# Antibody substitutions against a LysR-type HTH domain

The binder covers a mostly helical surface, mixing hydrophobic and charged side chains, on an HTH lysR-type domain-containing protein from Micrococcales.

Target: MHITAVQLMTLVAVADLGSMIAAARSLGYAPSTISAHISAVERHVGTPVVARTADGTRLTPAGRQAVAVARMIVGLYDYLDDLDVTASSRL

Starting antibody Fv: VH: QVQLKESGPGLVAPSQSLSITCTVSGLPRKHYTDNWVRQPPGKGLEWLGMITAGGVPAYNSTLKSRLSISKDNSKSQIFLKMNSLQTIDDARYYCVRQNFFLGLFDYWGQGTLVTVSA VL: QAVVTQESALTTSPGETVTLTCRSSTGAVAADNGGNWVQEKPDHLFTGLIGATSVRHPGVPARFSGSLIGDKAALTITGAQTEDEAIYFCALHEDRETVFGGGTKLTVL

Predicted complex (target, then binder):
């Protein structure tokens, strides 16, 4: 069972935007979808990756490690989408 | 190829507001933020704020009370509004598209020079 | 607000290895930061080099690498070339904001 790129994207958005609600608005998902994605990452990692605090949503130590890897995975997917296919426009 | 172009007033009177429009053309990237960055003459870069593809803004906290960033996705336009300009706000203002996940500033506009004349 | 500090200027020679650093006033730069590097050449020609600490933009020469060294983000140029003379800015993610460093002027003689 593989963690999905979309689930990793959600984790990074929650981390960078500081809340589940902001991530939901930015990604265009329902808040329940954001929660389900975070839960899926936590099941895969085997420990919580976020914690709720008075100041919003913060990363746990495992969450920090997960985000470091997630940025690379999903960022490289974006580069794959960005491949210069102008040579292929001759198709 | 994504291209960004800033359109602004050039000259602004002291204490007046600045409005700059960034127009984006080319194929859209899936996951980006659009950022406003300025560079005063002979100085470094200052991040003003950003807006996500989904319309969620964030601002430089030292300037937040004077800034508003918005977008119109149907027109591929991003807007910067900045109030109460003074001569310290003289700068070249850039819109910059950033890969959201990598944080890389991939696509830069030419910038538009804004001068606050006394 | 956080302050991001870089060397103001460094001088190197063609073929040498040079490392630029980027320090945060709030603490150690962590791998999850999403920190990045930008090159400025005349006239206002900006190029994104590195994102997510170490991920090179496609088309950026392999001599550029990003890393964490101690508490700092670092940009290393292995085998510097004369065209690498430029101003290099780092940017760090700090409490939902991006903060640019002051920039390092790299001279290649």
């Amino acid at each position: 069972m593989h963690i999905t790129a979309v689930q990793l994207m959600t984790l990074v958005a929650v981390a960078d935007l500081g809340s589940m609600i902001a991530a939901a608005r930015s990604l265009g998902y329902a808040p329940s979808t954001i929660s389900a994605h975070i839960s899926a990452v936590e099941r895969h990692v085997g420990t919580p990756v976020v914690a709720r605090t008075a100041d919003g949503t913060r990363l746990t130590p495992a969450g920090r490690q997960a985000v470091a890897v997630a940025r690379m995975i999903v960022g490289l997917y974006d580069y794959l989408d960005d491949l210069d296919v102008t040579a292929s426009s001759r198709l | 190829q994504v291209q960004l172009k800033e359109s602004g007033p050039g000259l602004v009177a002291p204490s007046q507001s600045l409005s700059i429009t960034c127009t984006v053309s080319g194929l859209p990237r899936k996951h980006y933020t659009d950022n406003w960055v300025r560079q005063p003459p002979g100085k470094g870069l200052e991040w003003l704020g950003m807006i996500t593809a989904g319309g969620v803004p964030a601002y430089n906290s030292t300037l937040k009370s004077r800034l508003s960033i918005s977008k119109d996705n149907s027109k591929s336009q991003i807007f910067l509004k900045m109030n109460s300009l003074q001569t310290i706000d003289d700068a070249r203002y850039y819109c910059v598209r950033q890969n959201f996940f990598l944080g890389l500033f991939d696509y830069w506009g030419q910038g538009t020079l804004v001068t606050v004349s006394a | 607000q956080a302050v991001v500090t870089q060397e103001s200027a460094l001088t190197t020679s063609p073929g040498e290895t040079v490392t630029l650093t980027c320090r945060s006033s709030t603490g150690a730069v962590a791998a999850d930061n999403g920190g990045n590097w930008v090159q400025e050449k005349p006239d206002h020609l900006f190029t994104g080099l590195i994102g997510a600490t170490s991920v090179r933009h496609p088309g950026v020469p392999a001599r550029f690498s990003g890393s964490l060294i101690g508490d700092k983000a670092a940009l290393t140029i292995t085998g510097a070339q004369t065209e690498d003379e430029a101003i290099y800015f780092c940017a760090l993610h700090e409490d939902r904001e991006t903060v640019f460093g002051g920039g390092t002027k790299l001279t290649v003689l």

Structures and binding effects alike are computed, not measured. Numbering is sequential along each chain, and binder residues are marked heavy or light. Each round modifies the parent, the best design so far.

## Round 1

Introduce heavy Phe101 to Tyr and predicted binding improves. Either CDR-H3 residue packs against target Met9, Val12 and Val74, with a backbone hydrogen bond to Arg71. The benefit may be indirect: heavy Tyr32 gains a hydrogen bond to target Asp82, and heavy Phe100 reaches target Leu17. This becomes the parent.

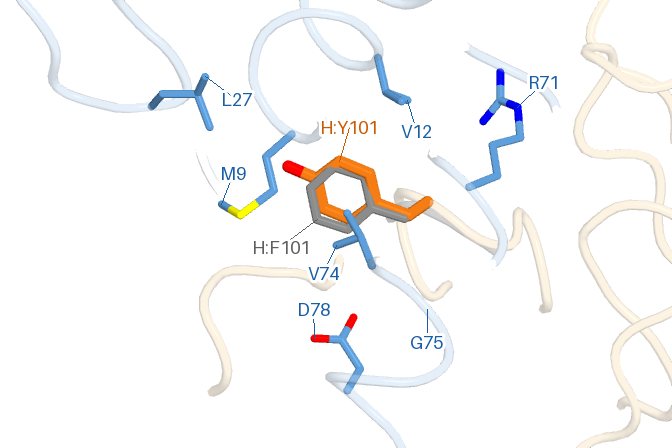
Heavy Phe101 (gray) to Tyr (orange), with target Met9, Val12, Arg71 and Val74 in blue. Dashes in these pictures mark polar contacts in a single prediction; the discussion ignores those that don't recur across predictions.

## Round 2

What heavy Leu104 to Phe does to modelled binding is weaken it greatly. Both CDR-H3 residues only graze target Tyr79, but round 1's new contacts disappear, as does heavy Asn99's hydrogen bond to target Asp78. The leucine, which stays, may support the loop's shape.

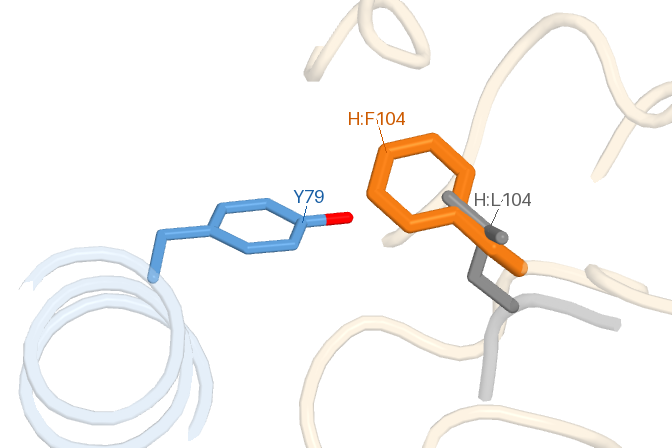
Heavy Leu104 to Phe, with target Tyr79.

## Round 3

Following heavy Arg29 to Phe, heavy Leu104 to Val and light Ser54 to Arg, the complex shows severely impaired predicted binding. In CDR-H1, phenylalanine cannot keep arginine's salt bridges to target Asp81 and Asp82. Hydrogen bonds to target Asp78 and Asp82 also vanish. Blame cannot be apportioned, and none is kept.

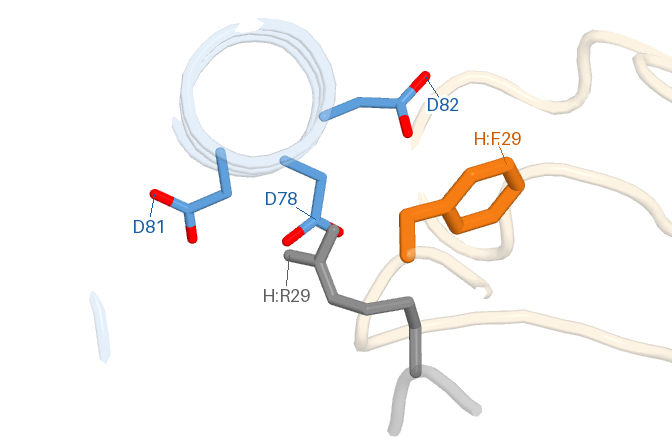
Heavy Arg29 to Phe, with target Asp78, Asp81 and Asp82.

## Round 4

Per the prediction, combining heavy Val56 to Ala, heavy Leu102 to Ile and light Pro58 to Gly appears to compromise binding badly. Alanine loses target Arg25 and Ser26, isoleucine leaves target Gly75 and Tyr79 for Arg71, and glycine scarcely reaches Tyr79. The combined loss of packing is a plausible cause.

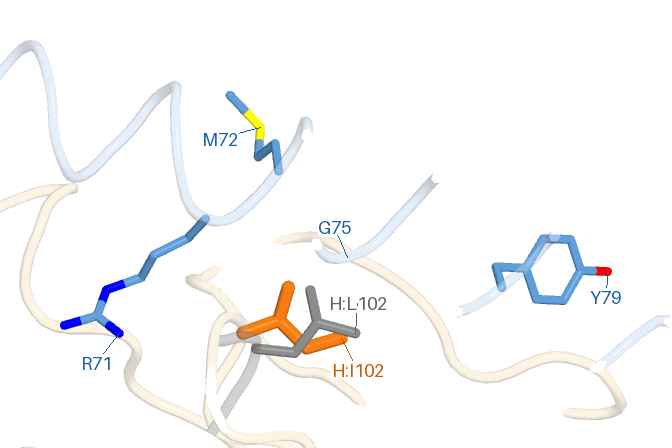
Heavy Leu102 to Ile, with target Arg71, Gly75 and Tyr79.

## Round 5

Introduce light Asp32 to Arg and what you get is a steep decline in computed binding. The CDR-L1 aspartate forms a salt bridge with target Arg64, lies against Val67 and Ala68, and makes a backbone hydrogen bond to Arg71. Arginine retains only contact with Arg64, so poorer fit and charge repulsion probably both contribute.

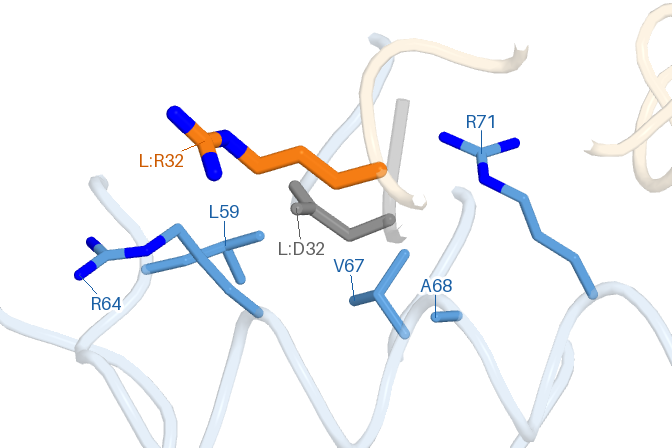
Light Asp32 to Arg, with target Arg64, Val67, Ala68 and Arg71.

## Round 6

What heavy Pro57 to Thr, heavy Asn99 to His and light His93 to Arg do to predicted binding is strengthen it. Light Arg93 in CDR-L3 adds a salt bridge to target Asp16, despite sitting near the positive Arg71. Heavy His99 keeps the hydrogen bond to target Asp78 and adds packing there. Heavy position 57 makes no lasting contact either way. Individual contributions are unresolved, and all three enter the parent.

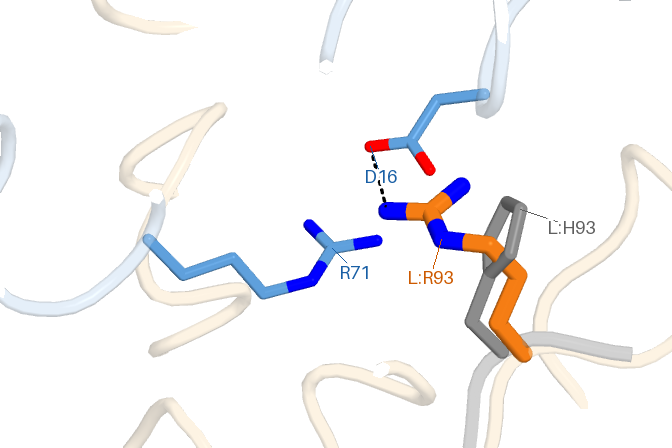
Light His93 to Arg, with target Asp16 and Arg71.

## Round 7

Following light His57 to Asp, the complex shows essentially unchanged modelled binding. A glancing CDR-L2 contact with target Tyr79 becomes a hydrogen bond, perhaps offset by the cost of desolvating a carboxylate. The parent stands.

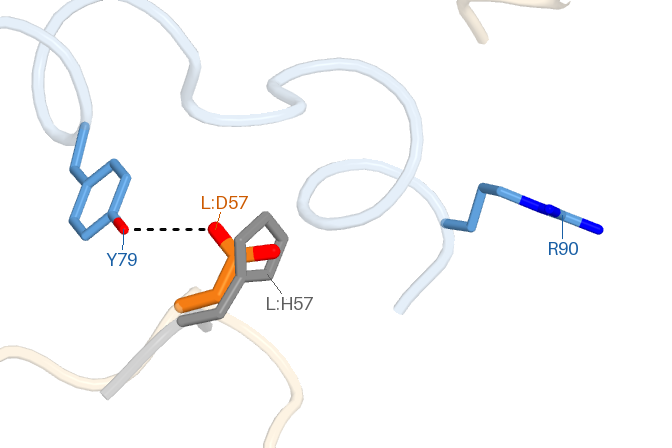
Light His57 to Asp, with target Tyr79 and Arg90.

## Round 8

As computed, light Arg96 to His appears to be neutral. The CDR-L3 arginine rests on target Leu17 and Gly18 and hydrogen-bonds to the Asp55 backbone. Histidine bonds to the target's Asp16 backbone instead, apparently an even trade, and is not adopted.

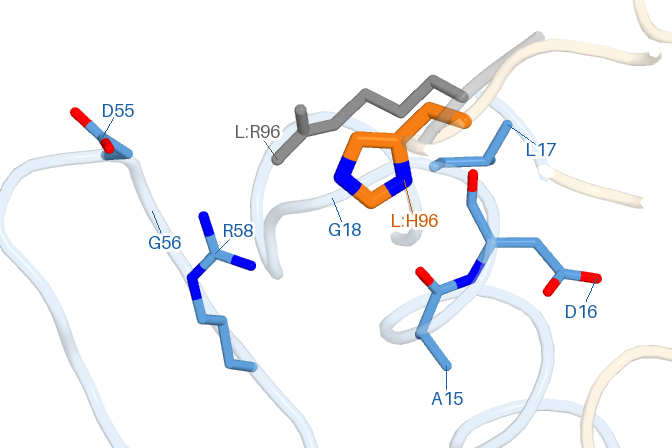
Light Arg96 to His, with target Asp16, Leu17, Gly18 and Asp55.

## Round 9

Introduce heavy Gly54 to Glu and predicted binding declines. Glutamate adds packing against target Ser26, but hydrogen bonds from heavy Thr52 to Ser26 and from the heavy Gly55 backbone to target Arg25 break. Glycine may permit the CDR-H2 conformation those bonds need.

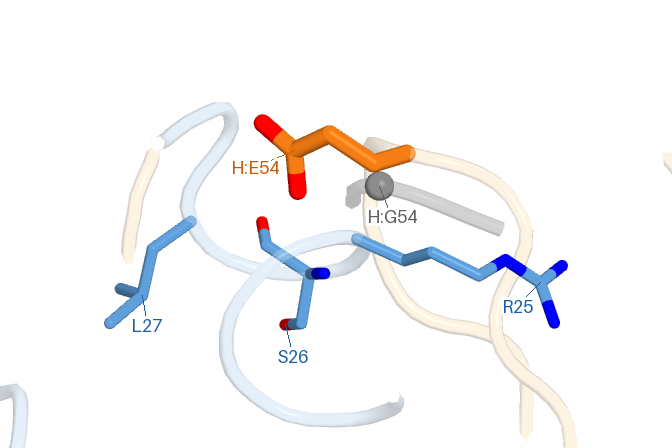
Heavy Gly54 to Glu, with target Arg25, Ser26 and Leu27.

## Round 10

Together, heavy Val56 to Glu, light Asp32 to Glu and light His57 to Phe greatly weaken modelled binding. Heavy Glu56 gives up valine's packing against target Leu17, Arg25 and Ser26, and neighboring hydrogen bonds go too. Light Glu32 exchanges target Ala68 for Leu59, while light Phe57 meets target Tyr79 and Arg90. CDR-H2 disruption is a suspect, though no substitution is isolated.

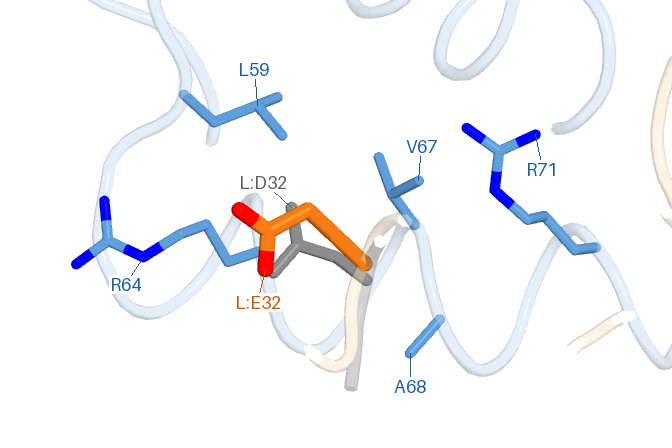
Light Asp32 to Glu, with target Leu59, Arg64, Val67 and Ala68.

## Round 11

Following heavy Tyr101 to Phe, the complex shows about the same predicted binding. This reversal preserves the contacts with target Met9, Val12, Val74 and Arg71, suggesting that the hydroxyl's earlier advantage depends on the surrounding sequence. The parent keeps tyrosine.

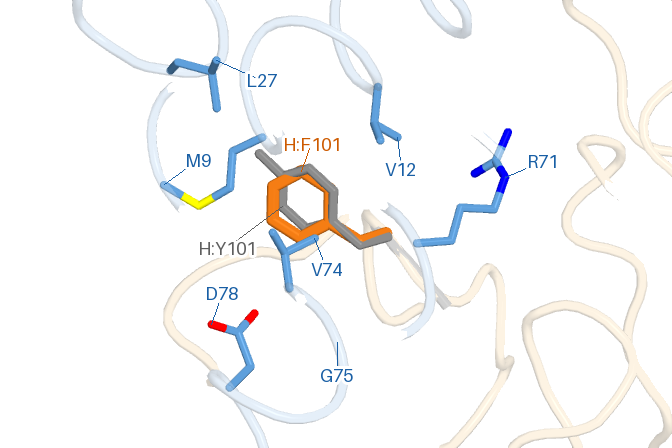
Heavy Tyr101 to Phe, with target Met9, Val12, Arg71 and Val74.

## Round 12

Per the prediction, light Ala31 to Lys appears to compromise binding. Either residue merely brushes target Ala68, but neighboring light Asp32 loses its packing there, and heavy Gly55 loses its bond to target Arg25. The longer, charged side chain may unsettle CDR-L1.

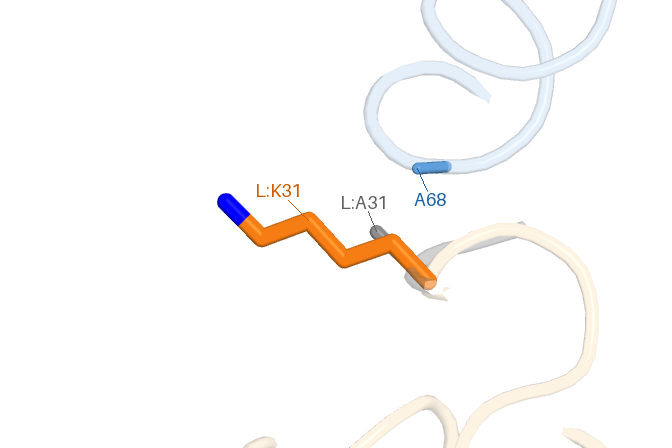
Light Ala31 to Lys, with target Ala68.

## Round 13

Introduce light Arg96 to Lys and what you get is no real shift in computed binding. Lysine keeps target Leu17 but loses Gly18 and the Asp55 backbone bond. As with histidine, arginine's particular contacts seem dispensable. The parent is unchanged.

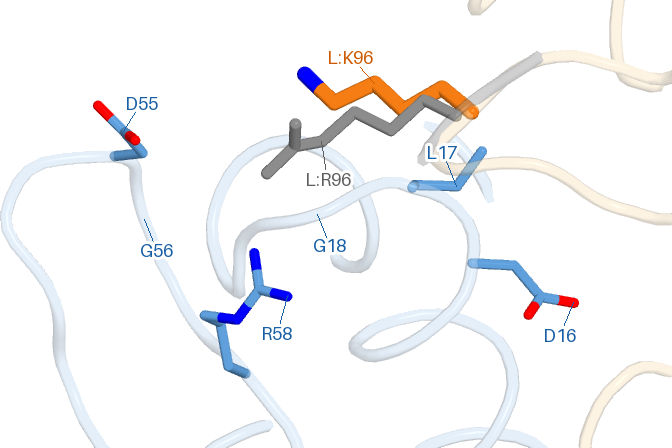
Light Arg96 to Lys, with target Leu17, Gly18 and Asp55.

## Round 14

What light Gly34 to Phe does to predicted binding is weaken it sharply. The ring settles against target Arg71, while light Asp32 loses its backbone bond to that residue and its packing with target Val67 and Ala68, though it gains a salt bridge to Arg64. The added bulk probably displaces CDR-L1.

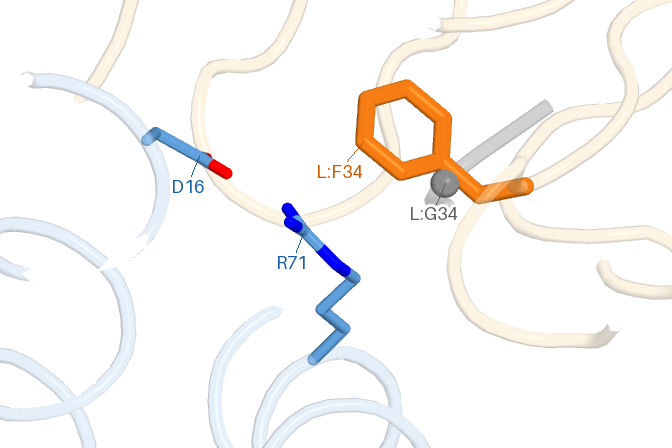
Light Gly34 to Phe, with target Asp16 and Arg71.

## Round 15

Following heavy Phe100 to Val, the complex shows greatly impaired modelled binding. The CDR-H3 ring spans target Val12, Ala13, Asp16 and Leu17, whereas valine only skims target Arg71. It is probably too small to cover this largely hydrophobic helix face.

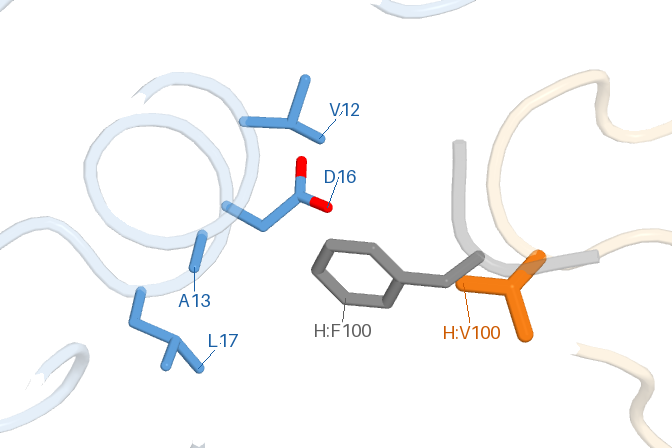
Heavy Phe100 to Val, with target Val12, Ala13, Asp16 and Leu17.

## What the target wants

The best design comes from round 6 and is predicted to bind far better than the start, with a confidently modelled interface. It carries heavy Thr57, heavy His99, heavy Tyr101 and light Arg93.

Final design: VH: QVQLKESGPGLVAPSQSLSITCTVSGLPRKHYTDNWVRQPPGKGLEWLGMITAGGVTAYNSTLKSRLSISKDNSKSQIFLKMNSLQTIDDARYYCVRQHFYLGLFDYWGQGTLVTVSA VL: QAVVTQESALTTSPGETVTLTCRSSTGAVAADNGGNWVQEKPDHLFTGLIGATSVRHPGVPARFSGSLIGDKAALTITGAQTEDEAIYFCALREDRETVFGGGTKLTVL

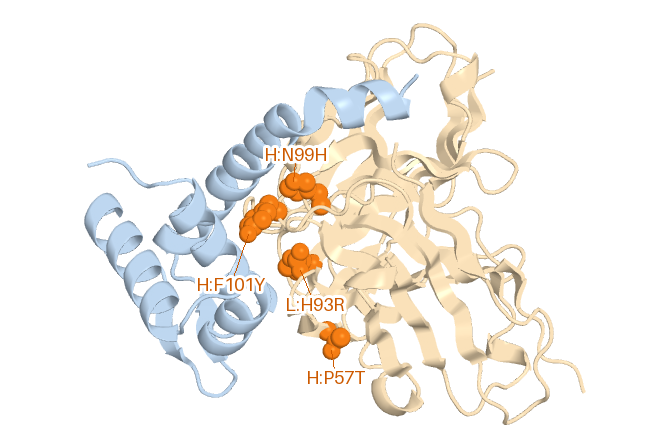
The final complex, with the target pale blue, the binder pale orange and side chains that differ from the start as orange spheres.

The predictions favor a hydrophobic CDR-H3 core: phenylalanine at heavy 100, tyrosine or phenylalanine at heavy 101, and probably leucine at heavy 102. Around it they favor complementary polar groups, with light Asp32 near target Arg64, light Arg93 at target Asp16, heavy His99 at target Asp78 and heavy Arg29 at target Asp82. The last three, like heavy Val56 against target Arg25 and Ser26, are tested only in combinations. Light positions 57 and 96 tolerate some change.

The predictions disfavor positive charge at light 31 or 32, large side chains replacing heavy Gly54 or light Gly34, and a smaller residue at heavy 100. Heavy Leu104 is also best left alone, even though it hardly meets the target.